# A nanobody against a MADF domain-containing protein

An asparagine on one helix of the target, a MADF domain-containing protein from Macrosiphum euphorbiae, lay where two loops of a nanobody converged. Its amide, able both to donate and to accept hydrogen bonds, offered a polar foothold beside a stretch of aromatic side chains. The structures and binding changes described here came from a computer model's assessment of each variant, not from measurement.

Target sequence: MDWSDKRCIQLIHLYQEHPILWDPTNFEYKLNKKKFDVWCAIAKDMNAEVVDIRKKMESLLTSFRRERQREGTTSGMGKDEVYHSQWFGFQSMQFLNDKFKPRKTKNTETTSTKDVSITIV

Starting nanobody: QVQLVESGGGLVQAGGSLRLSCAASGRTEFINAMGWFRQAPGKEREFVAVVDVLLLITDYAHSVKGRFTISRDNAKNTVYLQMNSLKPEDTAVYYCAVTRLGDEDGKFPYWGQGTQVTVSS

Computed backbone of the complex, before any changes:
């Protein structure tokens, strides 16, 4: 599948519509089965395979993190050399800005031998 | 099928540092989270740290928070555990584990063989 900028923006918008995939405060964020169903729905809407859209979304997230870091690194400089991202996805992915914060401490359940229960944020 | 290979265990003096690695191979496209667990002799296996694959959000057991750091290299499907300020009570077999989309919520069904970490006083 070819990934034009337009098609990448389509994926970003569908991803944004499903907070279960990106918002750790969503009460269903830890539900692997529901997450899988949502990815399948996005893939169907895009006439694509789940593996392909997840791989592209991972790449888009990586690029977005890099662009945020580049802007953040230069914003404290006393010079007019502040970097402003020209990456096509940067504005569309702004809804993620508060979601990359370090997770605050939560109770973590102790795990047993093979049936390990864990809270994943 | 996912296969996990840990490395980096060994003997280290208290106060020292060690970095564990875990490489995933096989059906890695559906991995949703990767984590570390440990088991000391005569004790139950316990959660140490976890990172989700897409957002790289992390969580830690209280006993290792501030000393251990989990990270992931998306390009290599590899997770790392940087262990600093090691204590004799950190002595254990350390296991890498993963869960995939569609797996039972809160479960890690795929495990590596483990790597021994021994911290001498």

Numbering runs sequentially along each chain and follows no antibody scheme. The asparagine was target N32, and in the starting design it hydrogen-bonded to CDR1 and CDR3, including the binder's own N32. In CDR2, binder L54 lay against target W39, E58 and L61, and binder L55 against target W22, Y29 and F100. Each variant was made from the running best and compared with it.

## 1. Positions 32 and 53

Together, N to D at position 32 in CDR1 and V to T at position 53 in CDR2 were predicted to leave binding about the same. Binder residue 32 traded its hydrogen bond to target N32 for a salt bridge with target K35, while the threonine only grazed target R54 and E58. The nanobody settled differently, and one polar contact may simply have offset the other. Neither substitution was kept.

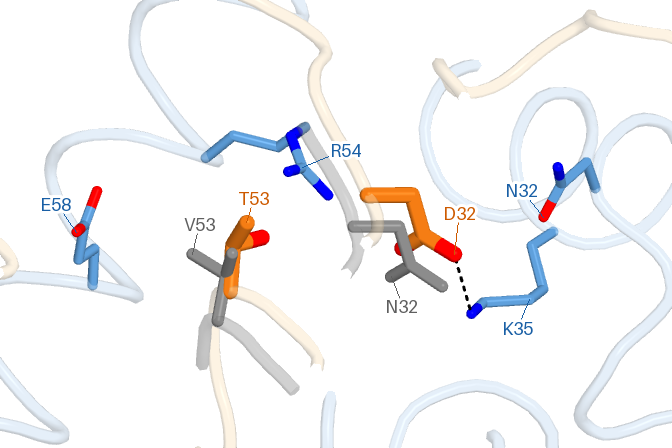
N to D at position 32 and V to T at position 53 near target N32, K35, R54 and E58, with old side chains gray, new ones orange and target residues blue. Only one of the repeated predictions is pictured each time, with dashes for its possible hydrogen bonds; the text follows the consensus of the predictions, so the two can differ.

## 2. Position 33

A to T at position 33 in CDR1 was predicted to improve binding. The alanine had brushed target I120, whereas the threonine found no lasting partner. As the nanobody repositioned, binder D105 gained a hydrogen bond to the backbone of target K33 and binder V50 left target I118. The previous variant had shown the same exchange without benefit, so the contacts did not explain the gain. This became the running best.

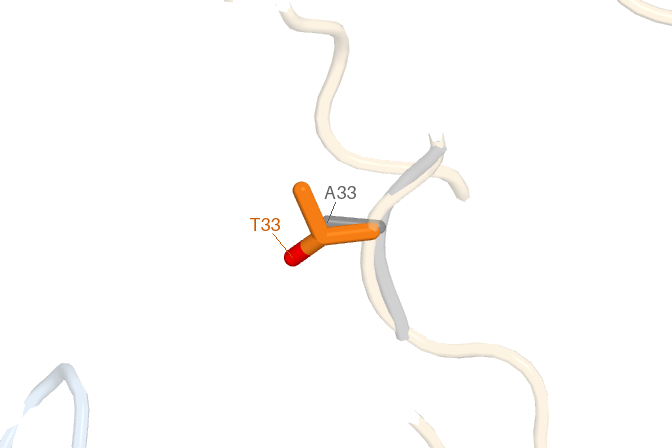
A to T at position 33, with the old binder laid onto the new pose and no target residue close enough to draw.

## 3. Position 33

T to F at the same position was predicted to boost binding further, and it was carried forward. Where threonine had made no steady contact, the phenyl ring rested against Y29 in a target loop, probably benefiting from the meeting of two aromatic surfaces. Binder N32 also gained a hydrogen bond to target K35, and binder D59 reached target I118, although binder L54 and R100 lost backbone hydrogen bonds.

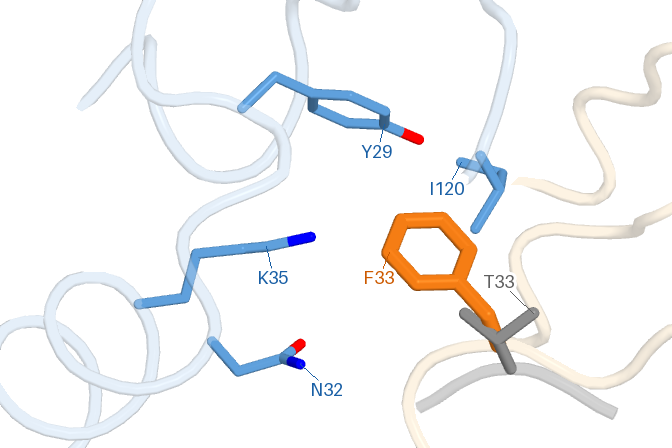
T to F at position 33, with target Y29, N32, K35 and I120.

## 4. Positions 102 and 109

The CDR3 pair G to Q at position 102 and P to A at position 109 was expected to help. The glycine's backbone hydrogen bond with target N32 gave way to a glancing contact between glutamine and target F36, while position 109 had no steady partner before or after. In the adjusted pose, binder F33 reached target K30, binder N32 nestled against target K35, and binder L54 recovered its backbone bond to target R65.

Glycine and proline both strongly influence backbone shape, so a reshaped loop may have seated the nanobody better. Neither substitution could be credited alone, and both entered the running best.

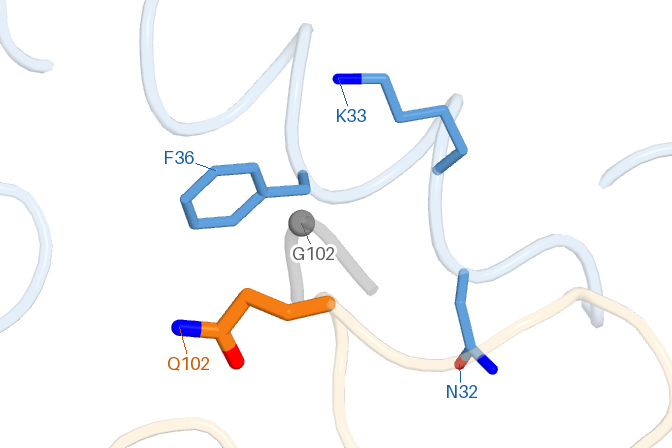
G to Q at position 102, with target N32, K33 and F36.

## 5. Position 54

L to F at position 54 in CDR2 was predicted to diminish binding. The leucine had leaned on target W39, and the ring spread further, also touching target Y15, R54, M57, E58 and L61. However, binder I31 lost its backbone bond to target R54, binder N32 drew back from target K35, and binder L55 left target L61. The extra bulk seemed to win contacts at its neighbours' expense, and leucine stayed.

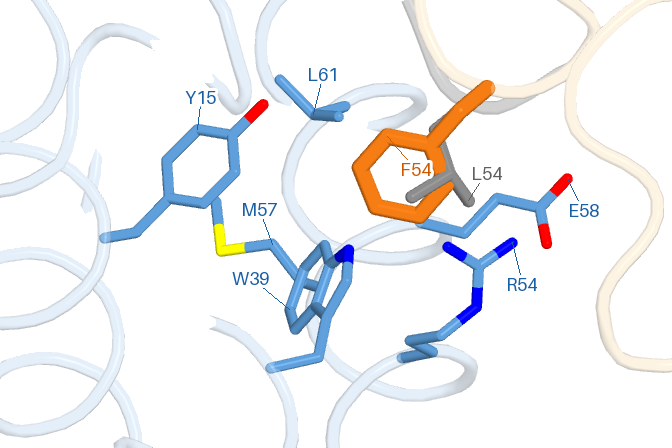
L to F at position 54, with target Y15, W39, R54, M57, E58 and L61.

## 6. Positions 32 and 100

Combining N to K at position 32 in CDR1 with R to Y at position 100 in CDR3 was predicted to impair binding severely. Binder N32 had hydrogen-bonded to target N32 and K35, and the backbone of binder R100 to target N32. The variant could not be placed reliably, so its contacts were unknown. A lysine beside target K35 might have been repelled, but the two effects could not be separated. Both substitutions were dropped.

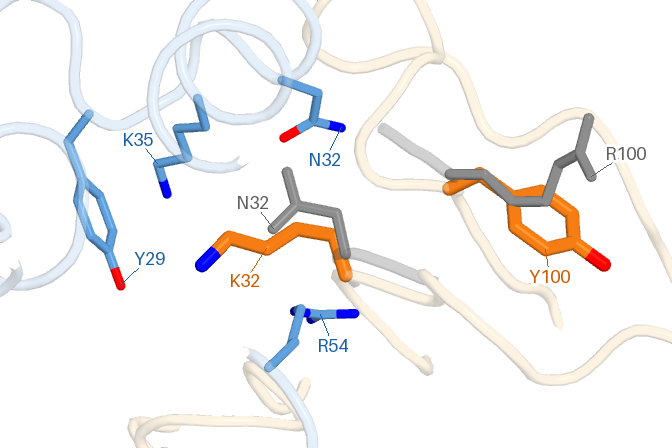
N to K at position 32 and R to Y at position 100, with target Y29, N32, K35 and R54.

## 7. Positions 54 and 101

L to F at position 54, now joined by L to F at position 101 in CDR3, was expected to hurt badly. Binder F54 made the same broad contacts as before, and binder F101 added target N32 to the leucine's partners, target K35, F36 and R54. The nanobody moved, gaining contacts with target I120 and K99 but loosening CDR1's hold on target V51, R54 and K35. Since the predicted loss exceeded that from position 54 alone, the second ring probably added crowding. Both leucines remained.

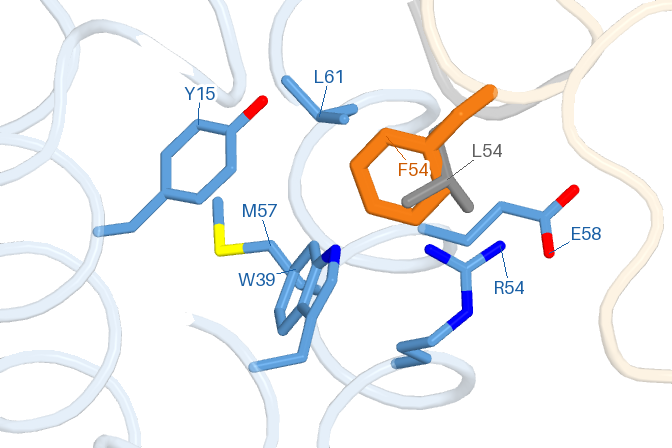
L to F at position 54 in the double variant, with target Y15, W39, R54, M57, E58 and L61.

## 8. Position 33

Predicted binding was diminished by F to D at position 33. The ring had lain against target Y29 and K30, but the aspartate merely skimmed target N32. The pose changed, binder N32 lost its grip on target K35, and binder L55 left target F100. A short, charged side chain apparently could not replace the broad nonpolar face, and it was not adopted.

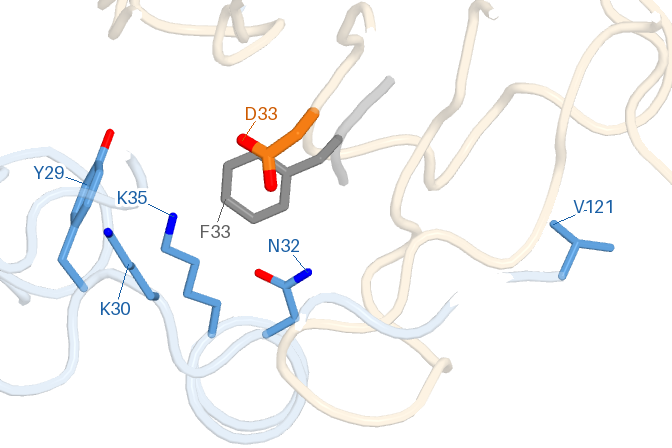
F to D at position 33, with target Y29, K30, N32, K35 and V121.

## 9. Position 33

F to N at position 33 was also predicted to impair binding. Asparagine gave up target Y29 and K30 for a faint touch on target N32, and as the nanobody moved, binder N32 again parted from target K35. That a neutral amide also fell short suggested that the missing ring mattered more than the aspartate's charge. Phenylalanine was retained.

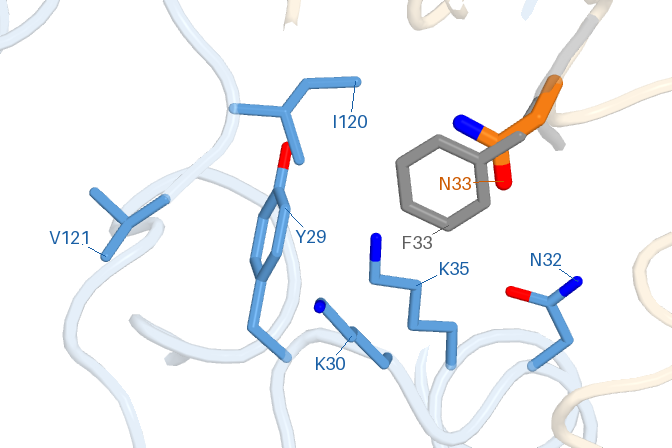
F to N at position 33, with target Y29, K30, N32, K35, I120 and V121.

## 10. Position 54

L to E at position 54 was expected to hurt. The backbone bond to target R65 survived, but the side chain exchanged target W39 for target L61. A carboxylate was probably ill suited to this largely hydrophobic patch, especially with target E58 nearby. The running best kept its leucine.

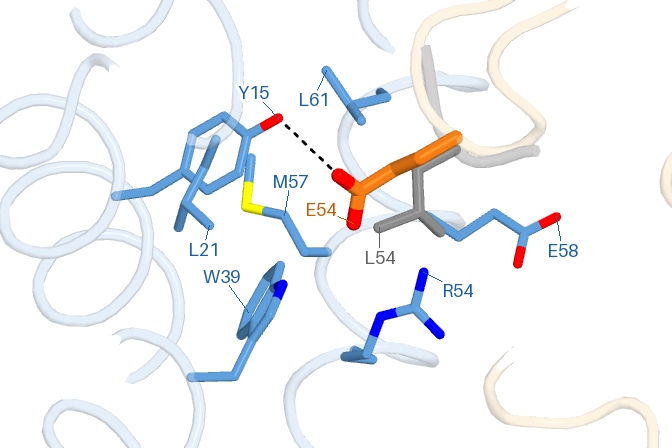
L to E at position 54, with target Y15, L21, W39, R54, M57, E58 and L61.

## 11. Position 99

In CDR3, T to N at position 99 was predicted to diminish binding. Both residues hydrogen-bonded to target N32, and binder N74 in the framework even gained a bond to target T62. Yet binder N32 and F33 lost their close fit against target K35 and K30, respectively. The longer amide may have preserved its bond at a geometry that displaced CDR1. Threonine stayed.

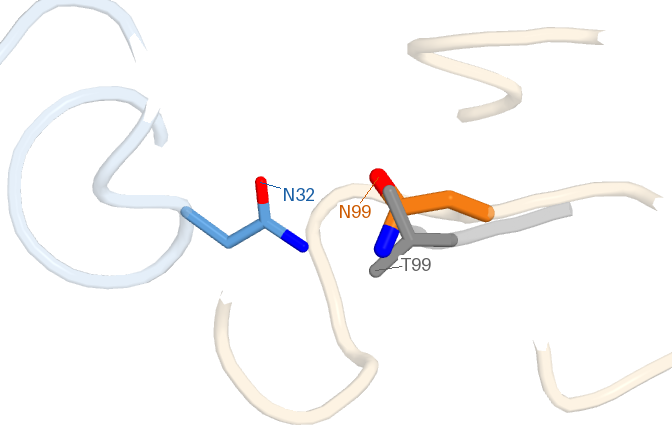
T to N at position 99, with target N32.

## 12. Position 55

The CDR2 substitution L to F at position 55 was predicted to impair binding. The ring kept the leucine's contacts with target W22, L61 and F100 and the backbone bond to target R65, and it added target L96 and K99. Binder N32, however, no longer pressed against target K35. Leucine perhaps filled this hollow adequately already, and the larger residue was set aside.

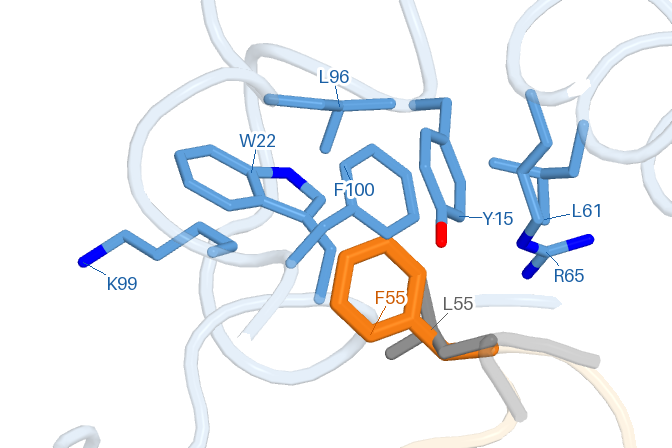
L to F at position 55, with target Y15, W22, L61, R65, L96, K99 and F100.

## 13. Position 107

K to Y at position 107 in CDR3 was expected neither to help nor to hurt. The lysine had only grazed target N32 and V121, while the tyrosine settled against V121. That residue ended the target chain and may have been too mobile to offer much. The running best was unchanged.

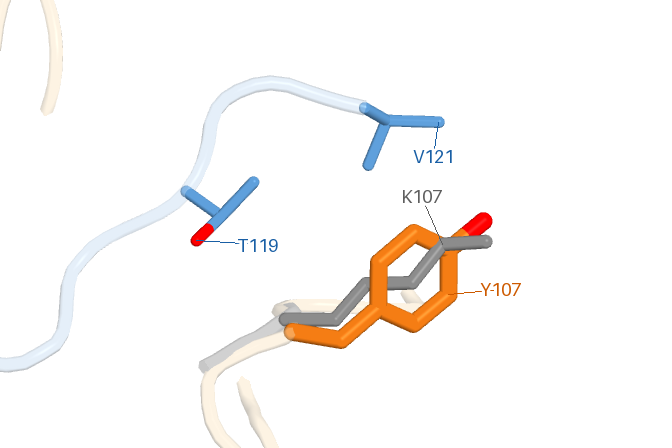
K to Y at position 107, with target T119 and V121.

## 14. Position 103

D to Y at position 103 in CDR3 was predicted to diminish binding. The aspartate's backbone had hydrogen-bonded to target N32, whereas the tyrosine made no persistent contact. Binder T99 also lost its bond to that asparagine, and CDR1 loosened from target K30 and K35. Aspartate, which was retained, may have supported the loop shape that presented these polar groups.

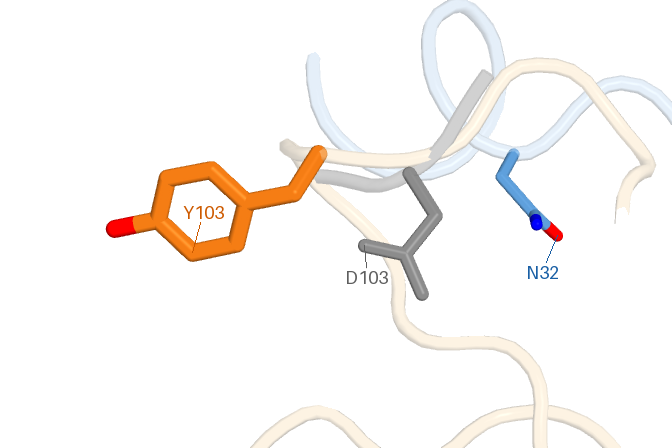
D to Y at position 103, with target N32.

## 15. Position 50

No appreciable change in binding was predicted for V to I at position 50 in CDR2. Although the nanobody sat somewhat differently, neither residue engaged the target steadily, so the added carbon presumably had little to act on. Valine remained.

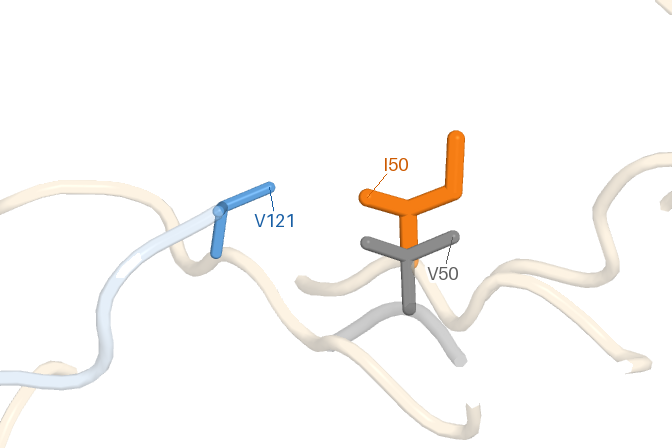
V to I at position 50, with target V121.

## 16. Position 104

E to Q at position 104 in CDR3 was predicted to leave binding essentially unaltered. Both side chains just brushed target N32, and elsewhere binder V50 regained contact with target I118. The negative charge appeared to matter little here, and the substitution was not carried forward.

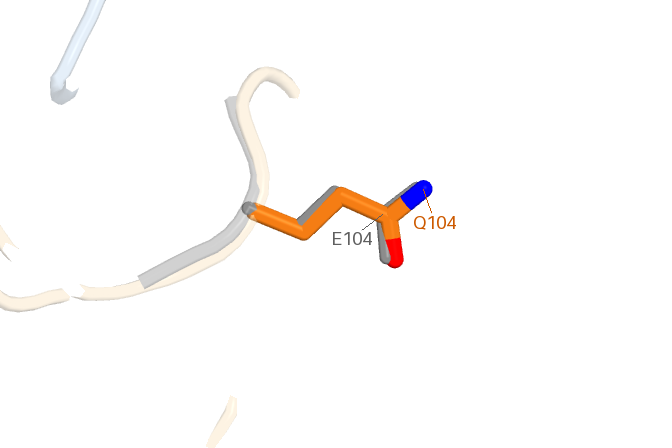
E to Q at position 104, with no target residue close enough to draw.

## 17. Position 100

R to F at position 100 in CDR3 was expected to hurt. The residue's backbone bond to target N32 persisted, but that of binder D103 disappeared, despite new contacts from binder I57 to target K99 and binder L101 to target W39. Arginine may have helped organize the loop, an idea consistent with the earlier variant carrying tyrosine here. It stayed in the running best.

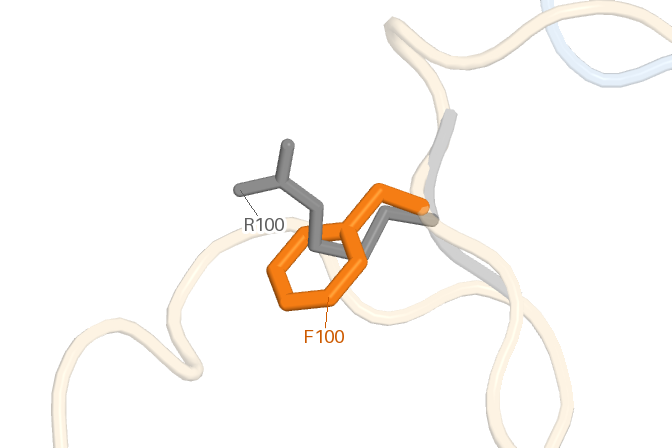
R to F at position 100, with no target residue close enough to draw.

## 18. Position 33

F to I at position 33 was predicted to diminish binding sharply, and it was rejected. Isoleucine held neither target Y29 nor K30, the nanobody moved, and binder N32 eased away from target K35. Hydrophobicity alone seemed insufficient without the reach and flat face of a ring. The contacts did not explain why isoleucine fared worse than the polar replacements.

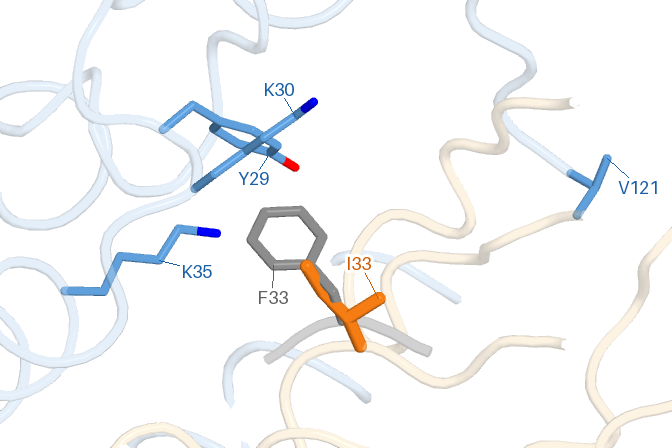
F to I at position 33, with target Y29, K30, K35 and V121.

## What the predictions favored

The best design overall was variant 4, predicted to bind far better than the start and modelled with a confident interface. It carried A to F at position 33, G to Q at position 102 and P to A at position 109.

Final nanobody: QVQLVESGGGLVQAGGSLRLSCAASGRTEFINFMGWFRQAPGKEREFVAVVDVLLLITDYAHSVKGRFTISRDNAKNTVYLQMNSLKPEDTAVYYCAVTRLQDEDGKFAYWGQGTQVTVSS

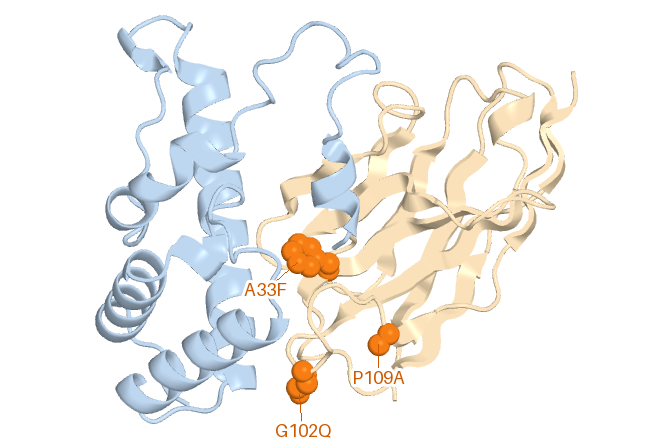
The final complex, with the target pale blue, the binder pale orange and side chains that differ from the start as orange spheres.

The predictions favored an aromatic ring at binder position 33, facing target Y29 and K30, over every polar or aliphatic residue tried. Around target N32 and K35 they favored a polar network built from binder N32, T99 and the backbones of R100 and D103. Binder D105 supplemented it by bonding to the target backbone, and Q102 and A109 were supported only as a pair.

Along the target's helices, the predictions favored leucine at binder position 54 against target W39, at 55 against target W22, L61 and F100, and, less certainly, at 101 against target K35, F36 and R54. Binder F30 against target F36 and V50, and the salt bridges from binder D52 to target K35 and binder R72 to target E58, also formed part of the interface but went untested. The substitutions tried at positions 50, 104 and 107 made little predicted difference.

The changes to avoid were phenylalanine in place of those leucines, an acid at position 54, asparagine at 99, and aromatic residues at 100 or 103. Added contacts often accompanied weaker predicted binding when CDR1 lost its snug fit against target K35.